# Fitting a nanobody to ribosomal protein eL31

How can a binder cover an exposed tryptophan while satisfying the charged and polar groups around it? That is the problem posed by this site on archaeal eL31, a protein of the large ribosomal subunit. All structures and binding outcomes here come from computation, not experiment.

Target: MERVYTVPLGRAWNAQGYRRSEKAMTLLKEFTKRHMKPTEIVIDTAVNEAIWARGIYKPPRKIRVKMTRDGEGVVTVTMAEGEG

Starting nanobody: QLQLQESGPGLVKPSETLSLTCTVSGGSVIRRLIVLGWIRQPPGKGLEWIGHIFSSGKKYYEPSLENRVTISVDTSKNQFSLKLSSVTAADTAVYYCARYDGYKSPEHRGQGTLVTVSS

Predicted structure:
């Protein structure tokens, strides 16, 4: 099963400035748990790099990802392709 | 227990290179989602992000420092380092190393080391 989401990360900006990108990673994991009900979450390195791309203070306010759930409930989170 | 410790000279002459090493114990500098970074706090000012390196080897440097900064990793010693070239008095600050694990929180940051740029 495969779904594309635009995950809102804007609440990360409510954290202390030096913790914002870390908080954005937490919000992504929380969103994945709610929407895909995974047994395990595997975040691709490209997603980590996208969230940290501008340092610790400036995570993106949204991130467009593809979530792929296998037969065991493991959800892999990858960057969505740039198509509309 | 994961611990980070900064080491290096506390006094650097203007125009020379500031060089610091962060030694990590109780955890690895190599993990899939690790971010290894350097932060500084000039006297009387807030924290400034200097840059970081991902496990892939990709790097981010604060744009105002980009031409002078190198961050590198020595996996055999479980260390990562900062080099800041052509220093001036404006580079005087307390320098911190930091490690973020994308699967685990919170951040781990060293105690900080004061580096003074003075002739």
């Amino acid at each position: 099963m495969e779904r594309v989401y635009t995950v809102p990360l804007g609440r990360a900006w409510n954290a202390q400035g030096y913790r914002r990108s870390e908080k954005a990673m937490t919000l992504l994991k929380e969103f994945t748990k709610r929407h895909m009900k995974p047994t395990e979450i595997v975040i691709d390195t490209a997603v980590n790099e996208a969230i940290w791309a501008r340092g610790i203070y400036k995570p993106p306010r949204k991130i467009r990802v593809k979530m792929t759930r296998d037969g065991e409930g493991v959800v892999t989170v990858t960057m969505a392709e740039g198509e509309g | 227990q994961l611990q980070l410790q900064e080491s290096g000279p506390g006094l650097v002459k203007p125009s020379e290179t500031l060089s610091l090493t962060c030694t990590v114990s109780g955890g690895s500098v190599i993990r899939r989602l690790i971010v290894l970074g350097w932060i500084r706090q000039p006297p009387g000012k807030g924290l400034e992000w200097i840059g970081h390196i991902f496990s892939s080897g990709k790097k981010y440097y604060e744009p105002s420092l980009e031409n002078r900064v190198t961050i590198s990793v020595d996996t055999s010693k479980n260390q990562f380092s900062l080099k800041l070239s052509s220093v001036t008095a404006a580079d005087t600050a307390v320098y911190y190393c930091a490690r973020y694990d994308g699967y685990k929180s919170p951040e781990h940051r060293g105690q900080g080391t004061l580096v003074t740029v003075s002739s």

Numbering runs sequentially along each chain, without an antibody scheme. Each variant is made from, and compared with, the working design, meaning the best so far.

## 1. L33T

Binder L33, in CDR1, rests against target I43, T45 and N48, and its backbone hydrogen-bonds to N48. Is L33T predicted to be favourable or unfavourable for binding?

Result: Unfavourable. The variant cannot be placed reliably on the target, so contacts offer no explanation.

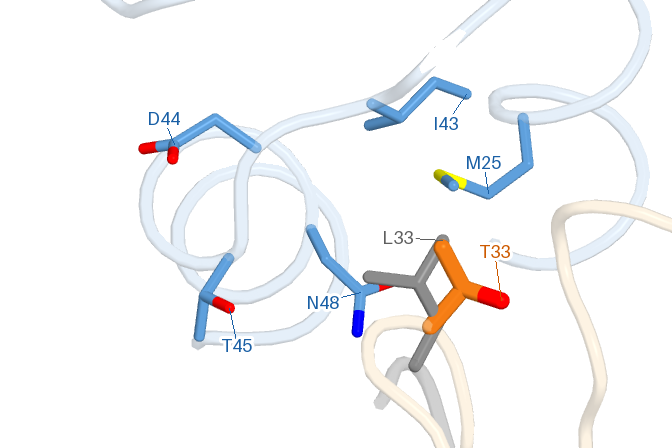
L33T beside target I43, T45 and N48, with the old side chain gray, the new orange and the target blue. Dashes in these pictures mark polar contacts in a single prediction; the text goes by what most predictions agree on, which may be fewer bonds.

## 2. H52V

Binder H52, in CDR2, touches target W52 and G55 and hydrogen-bonds to the W52 backbone. What is the predicted impact of H52V on binding strength?

Result: Predicted strength decreases. No dependable pose emerges, though valine's inability to make that hydrogen bond may matter.

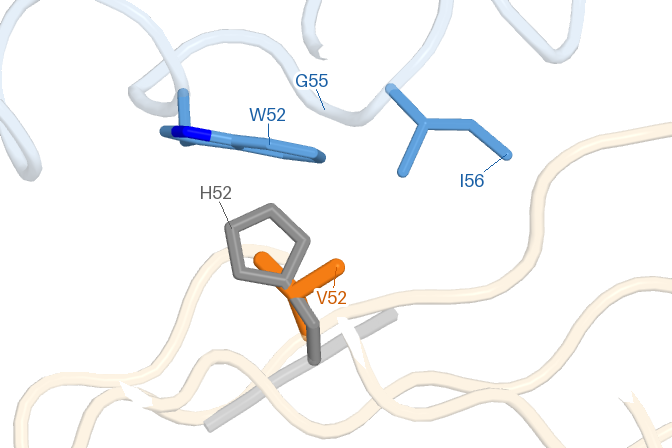
H52V with target W52, G55 and I56.

## 3. Y100K and Y103W

In CDR3, binder Y100 lies against target W52 and I56. Binder Y103 hydrogen-bonds to the target I43 backbone and, through its own backbone, to target K29. A colleague expects Y100K with Y103W to bind more poorly. Does the prediction agree?

Result: Yes. The pose is uncertain, and neither mutation can be blamed separately.

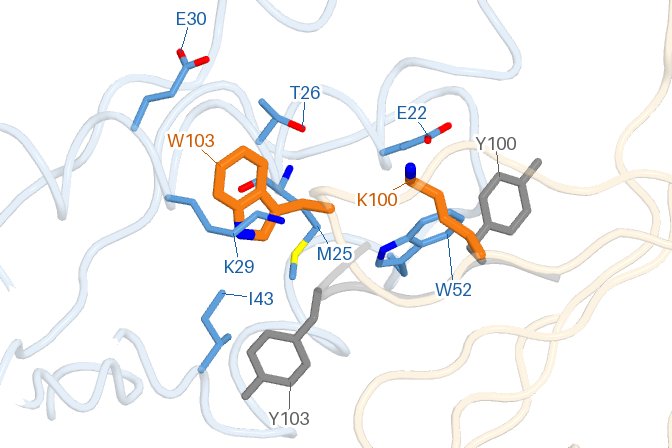
Y100K and Y103W laid onto the earlier pose, near target K29, I43 and W52.

## 4. P106S

Binder P106, in CDR3, only grazes target R19 and E22. Does P106S leave predicted binding unchanged?

Result: No, predicted binding goes up, and P106S joins the working design. The S106 backbone hydrogen-bonds to target E22, and binder S105 to target K29, while binder L33, Y60 and Y103 lose hydrogen bonds to target N48, R54 and I43, respectively. Replacing proline frees a backbone NH and loosens the loop, which may let it settle against the target helix.

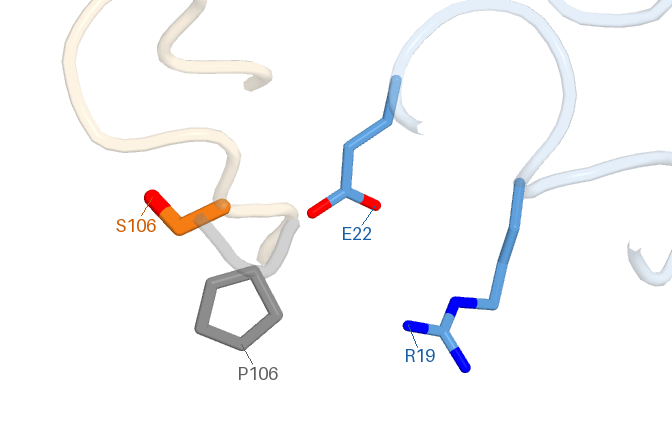
P106S with target R19 and E22.

## 5. Y60V

Binder Y60, in CDR2, now leans on target A53. Is the Y60V variant predicted to be a stronger binder?

Result: Yes, stronger in the model, and Y60V is carried forward. Valine keeps the A53 contact. A compact nonpolar group may be all this spot needs, although the contacts do not explain the gain.

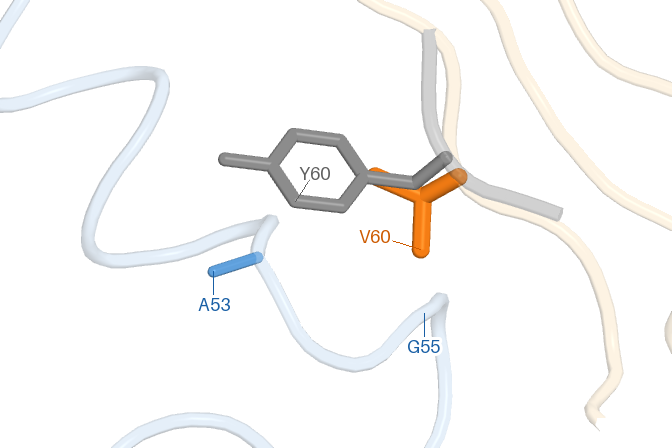
Y60V with target A53 and G55.

## 6. Y100F and S105Y

Binder Y100 touches target W52 and I56, and binder S105 hydrogen-bonds to target K29. Is predicted binding diminished by Y100F with S105Y?

Result: Yes, diminished. F100 keeps only target W52, while Y105 trades the hydrogen bond for packing against target M25, K29 and I43. Binder E107 also loses a salt bridge to target R19. The added packing may not repay these losses, but neither mutation is isolated.

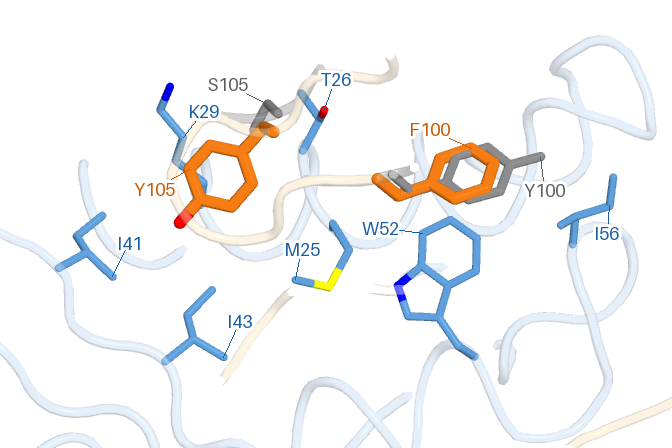
Y100F and S105Y with target M25, K29, I43, W52 and I56.

## 7. L33Y and E107Y

Binder L33 contacts target I43, T45 and N48. Binder E107, in CDR3, pairs with target R19 but sits near the like-charged E22. Are L33Y and E107Y together favourable for modelled binding?

Result: Unfavourable. Y33 retains only target I43, Y107 lies against target Y18 and E22, and binder R32 leaves target T45. Losing the salt bridge and CDR1 packing plausibly outweighs any relief of repulsion.

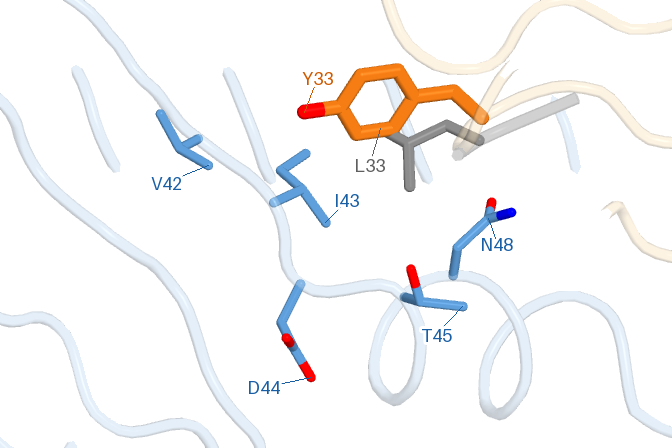
L33Y with target I43, T45 and N48.

## 8. L33T

Binder L33 touches target I43, T45 and N48. With S106 and V60 now in the binder, how does L33T affect computed binding strength?

Result: Computed strength decreases. Threonine reaches I43 and N48 but not T45, suggesting that its smaller nonpolar surface is a cost in this setting.

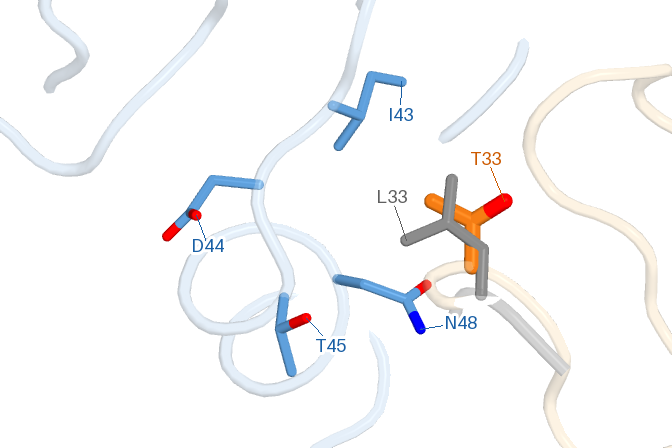
L33T with target I43, D44, T45 and N48.

## 9. G102A

Binder G102, in CDR3, hydrogen-bonds through its backbone to target K29. Is G102A predicted to bind more poorly, as a colleague suspects?

Result: Yes, the prediction sides with the colleague. The hydrogen bond survives, leaving the loss unexplained by contacts. Perhaps the loop favors a shape that glycine adopts most easily.

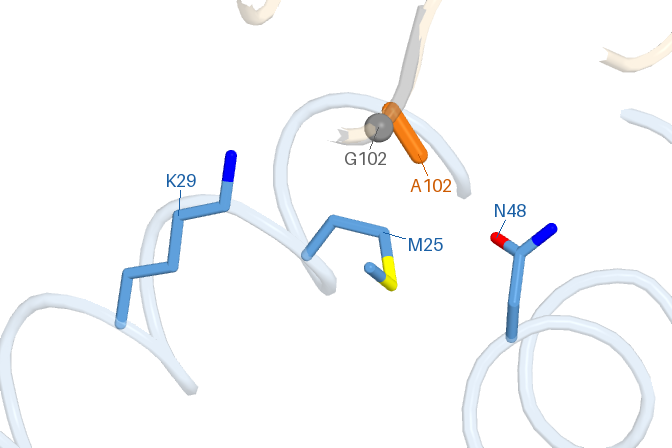
G102A with target M25, K29 and N48.

## 10. S105R

Binder S105 hydrogen-bonds to target K29. Does S105R leave modelled binding unchanged?

Result: No, modelled binding goes down. Arginine instead touches and hydrogen-bonds to target T26. Unlike serine, its positive side chain cannot accept a hydrogen bond from lysine, which probably makes it a poorer partner here.

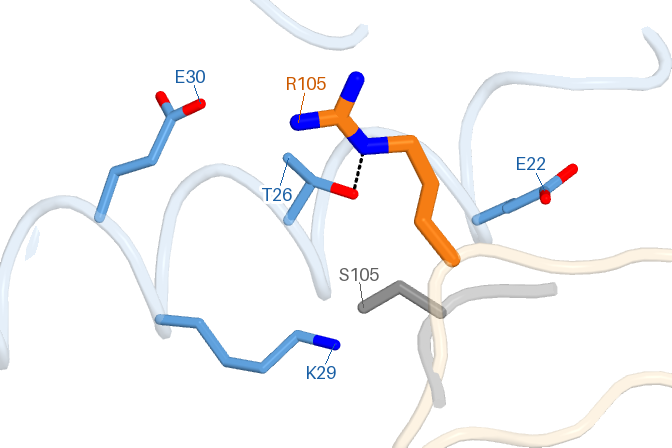
S105R with target E22, T26, K29 and E30.

## 11. F54Y

Binder F54, in CDR2, sits against target E49 and W52. Is the F54Y variant expected to be a stronger binder?

Result: No, it is predicted to be far weaker. Tyrosine keeps that packing and adds hydrogen bonds to the backbone of target E49, W52 and A53, so the contacts alone would mislead. One possibility is that the hydroxyl is costly to strip of water and crowds a helix whose backbone is already largely paired.

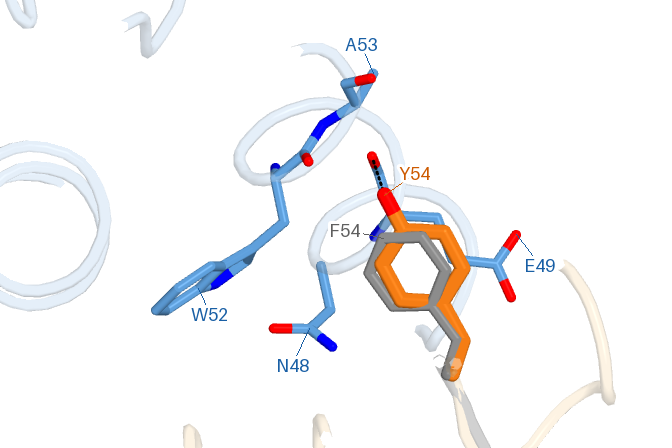
F54Y with target E49, W52 and A53.

## 12. S105G

S105G removes the side chain of binder S105, which hydrogen-bonds to target K29. Is predicted binding diminished?

Result: Yes, diminished. Glycine merely brushes target E22 and K29, although binder L33 regains its backbone hydrogen bond to target N48. Tyrosine, arginine and glycine at 105 all forfeit the K29 bond, a likely common cost.

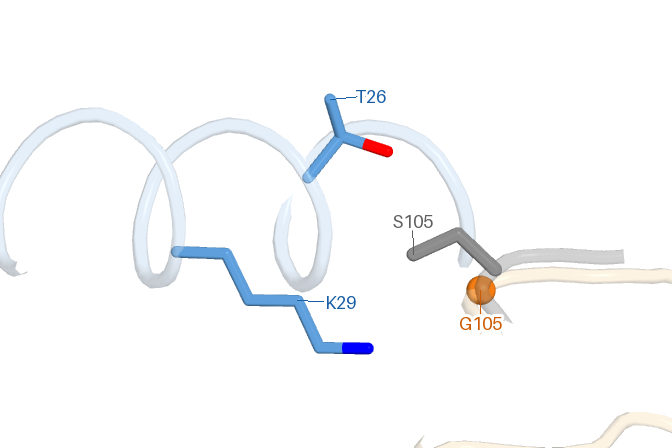
S105G with target T26 and K29.

## 13. V35A and K104R

Binder V35, in CDR1, touches target W52, while binder K104, in CDR3, scarcely reaches target K29. Is V35A with K104R predicted to favor binding?

Result: No, the pair is unfavourable. A35 has no lasting contact, and R104 remains marginal. Binder I34 gains target N48 and W52, but binder R32 and L33 lose target T45, and L33 also loses N48. Shrinking valine may rearrange CDR1, though its effect is not isolated.

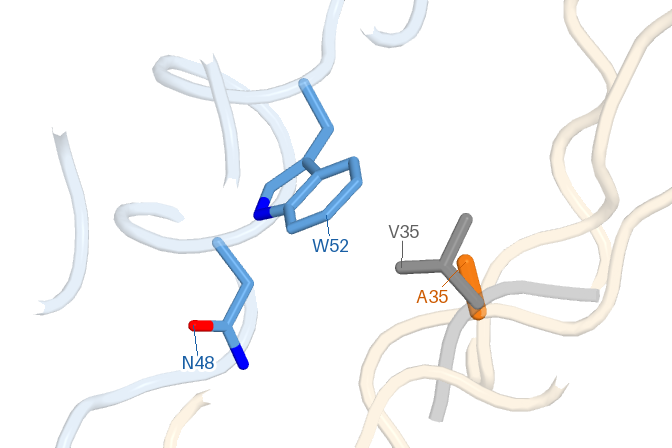
V35A with target N48 and W52.

## 14. G102D

Binder G102 offers just its backbone hydrogen bond to target K29. What does G102D do to predicted binding strength?

Result: Predicted strength decreases. Aspartate keeps that bond, presses against target M25 and W52, and hydrogen-bonds to N48 and W52, while binder R32 loses target T45. Burying a charge may be costly, but alanine's result suggests that giving up glycine is itself a penalty.

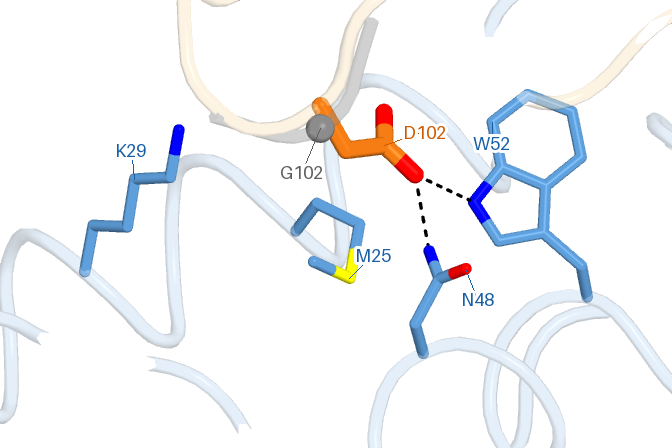
G102D with target M25, K29, N48 and W52.

## 15. R31G and L33T

In CDR1, binder R31 makes no persistent target contact, while L33 touches target I43, T45 and N48. A colleague expects R31G with L33T to bind more poorly. Do the calculations agree?

Result: No, predicted binding is far stronger, and both mutations enter the working design. T33 contacts target M25, I43 and N48, binder R32 moves from target T45 to V42, and binder Y103 hydrogen-bonds to target E40. Binder L47 and Y100 lose target Y18 and I56, respectively.

Variant 8 differs only in retaining R31, so R31G makes the difference when T33 is present. Glycine may let the loop reseat itself. Whether it would help alongside L33 is untested.

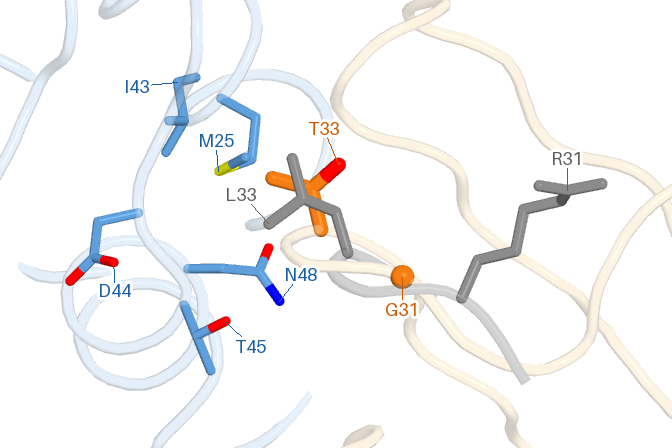
R31G and L33T with target M25, I43, T45 and N48.

## 16. F54R and S56T

In CDR2, binder F54 covers target E49 and W52, and binder S56 hydrogen-bonds to E49. Does F54R with S56T leave computed binding unchanged?

Result: No, computed binding falls sharply, with no trustworthy pose to inspect. Together with F54Y, this suggests that position 54 prefers a nonpolar ring, though S56T may contribute.

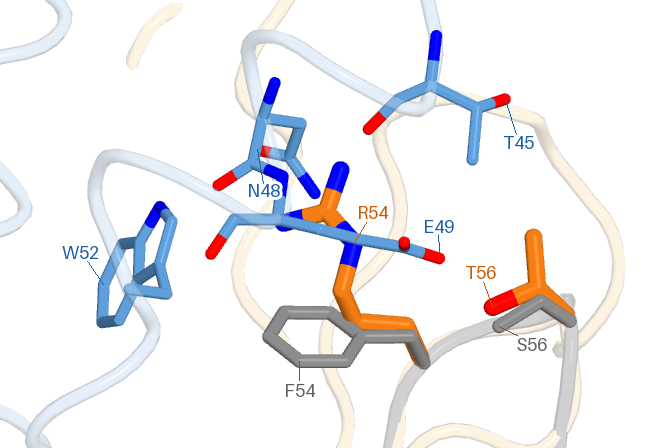
F54R and S56T laid onto the earlier pose, near target E49 and W52.

## 17. Y100P

Binder Y100 now rests on target W52 alone. Is the Y100P variant predicted to bind more strongly?

Result: No, it is far weaker in the model. Proline still touches W52, but it offers less surface and constrains the backbone, either of which could explain the drop.

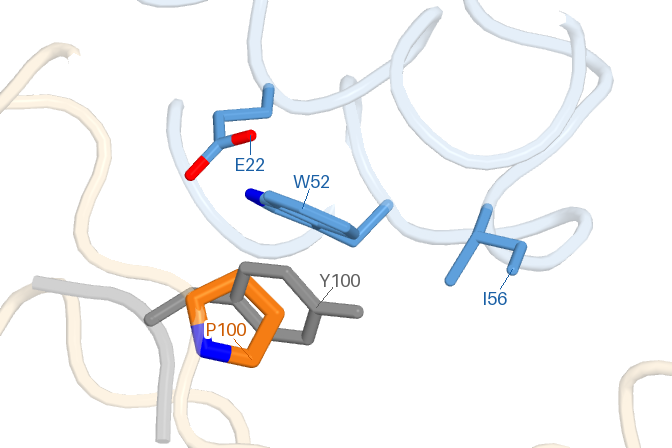
Y100P with target E22, W52 and I56.

## What this target wants

The best design is variant 15, carrying R31G, L33T, Y60V and P106S. It is predicted to bind far better than the start, with a confidently modelled interface.

Final nanobody: QLQLQESGPGLVKPSETLSLTCTVSGGSVIGRTIVLGWIRQPPGKGLEWIGHIFSSGKKVYEPSLENRVTISVDTSKNQFSLKLSSVTAADTAVYYCARYDGYKSSEHRGQGTLVTVSS

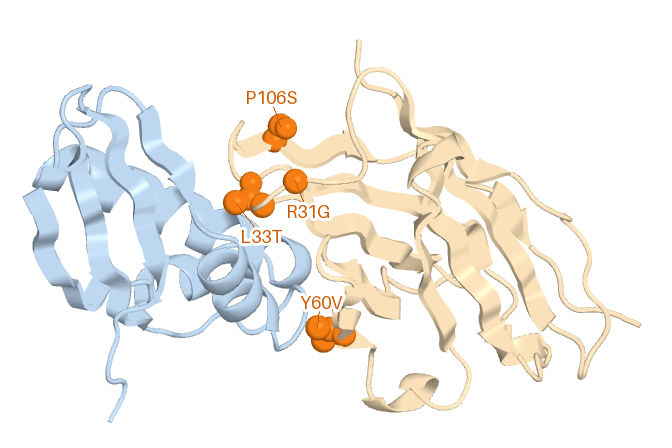
The final complex, with the target pale blue, the binder pale orange and the side chains changed by R31G, L33T, Y60V and P106S as orange spheres.

The predictions favor surrounding target W52 with binder V35 and the rings of H52, F54 and Y100. Nearby, binder framework residue W49 covers target G55, I56 and Y57, and a compact valine at binder position 60 meets target A53 and R54.

Around this core, the favored design supplies polar partners: binder S56 and K58 for target E49, binder Y103 for target E40, and binder S105 and the G102 and Y103 backbones for target K29. Loop freedom also appears useful in the binder, with glycine at 102, serine rather than proline at 106, and glycine at 31 paired with threonine at 33.

The predictions disfavor tyrosine at binder position 54, proline at 100, valine at 52, the tested replacements of G102 and S105, and L33T alone. Extra contacts are no guarantee, since F54Y and G102D both add hydrogen bonds yet weaken predicted binding.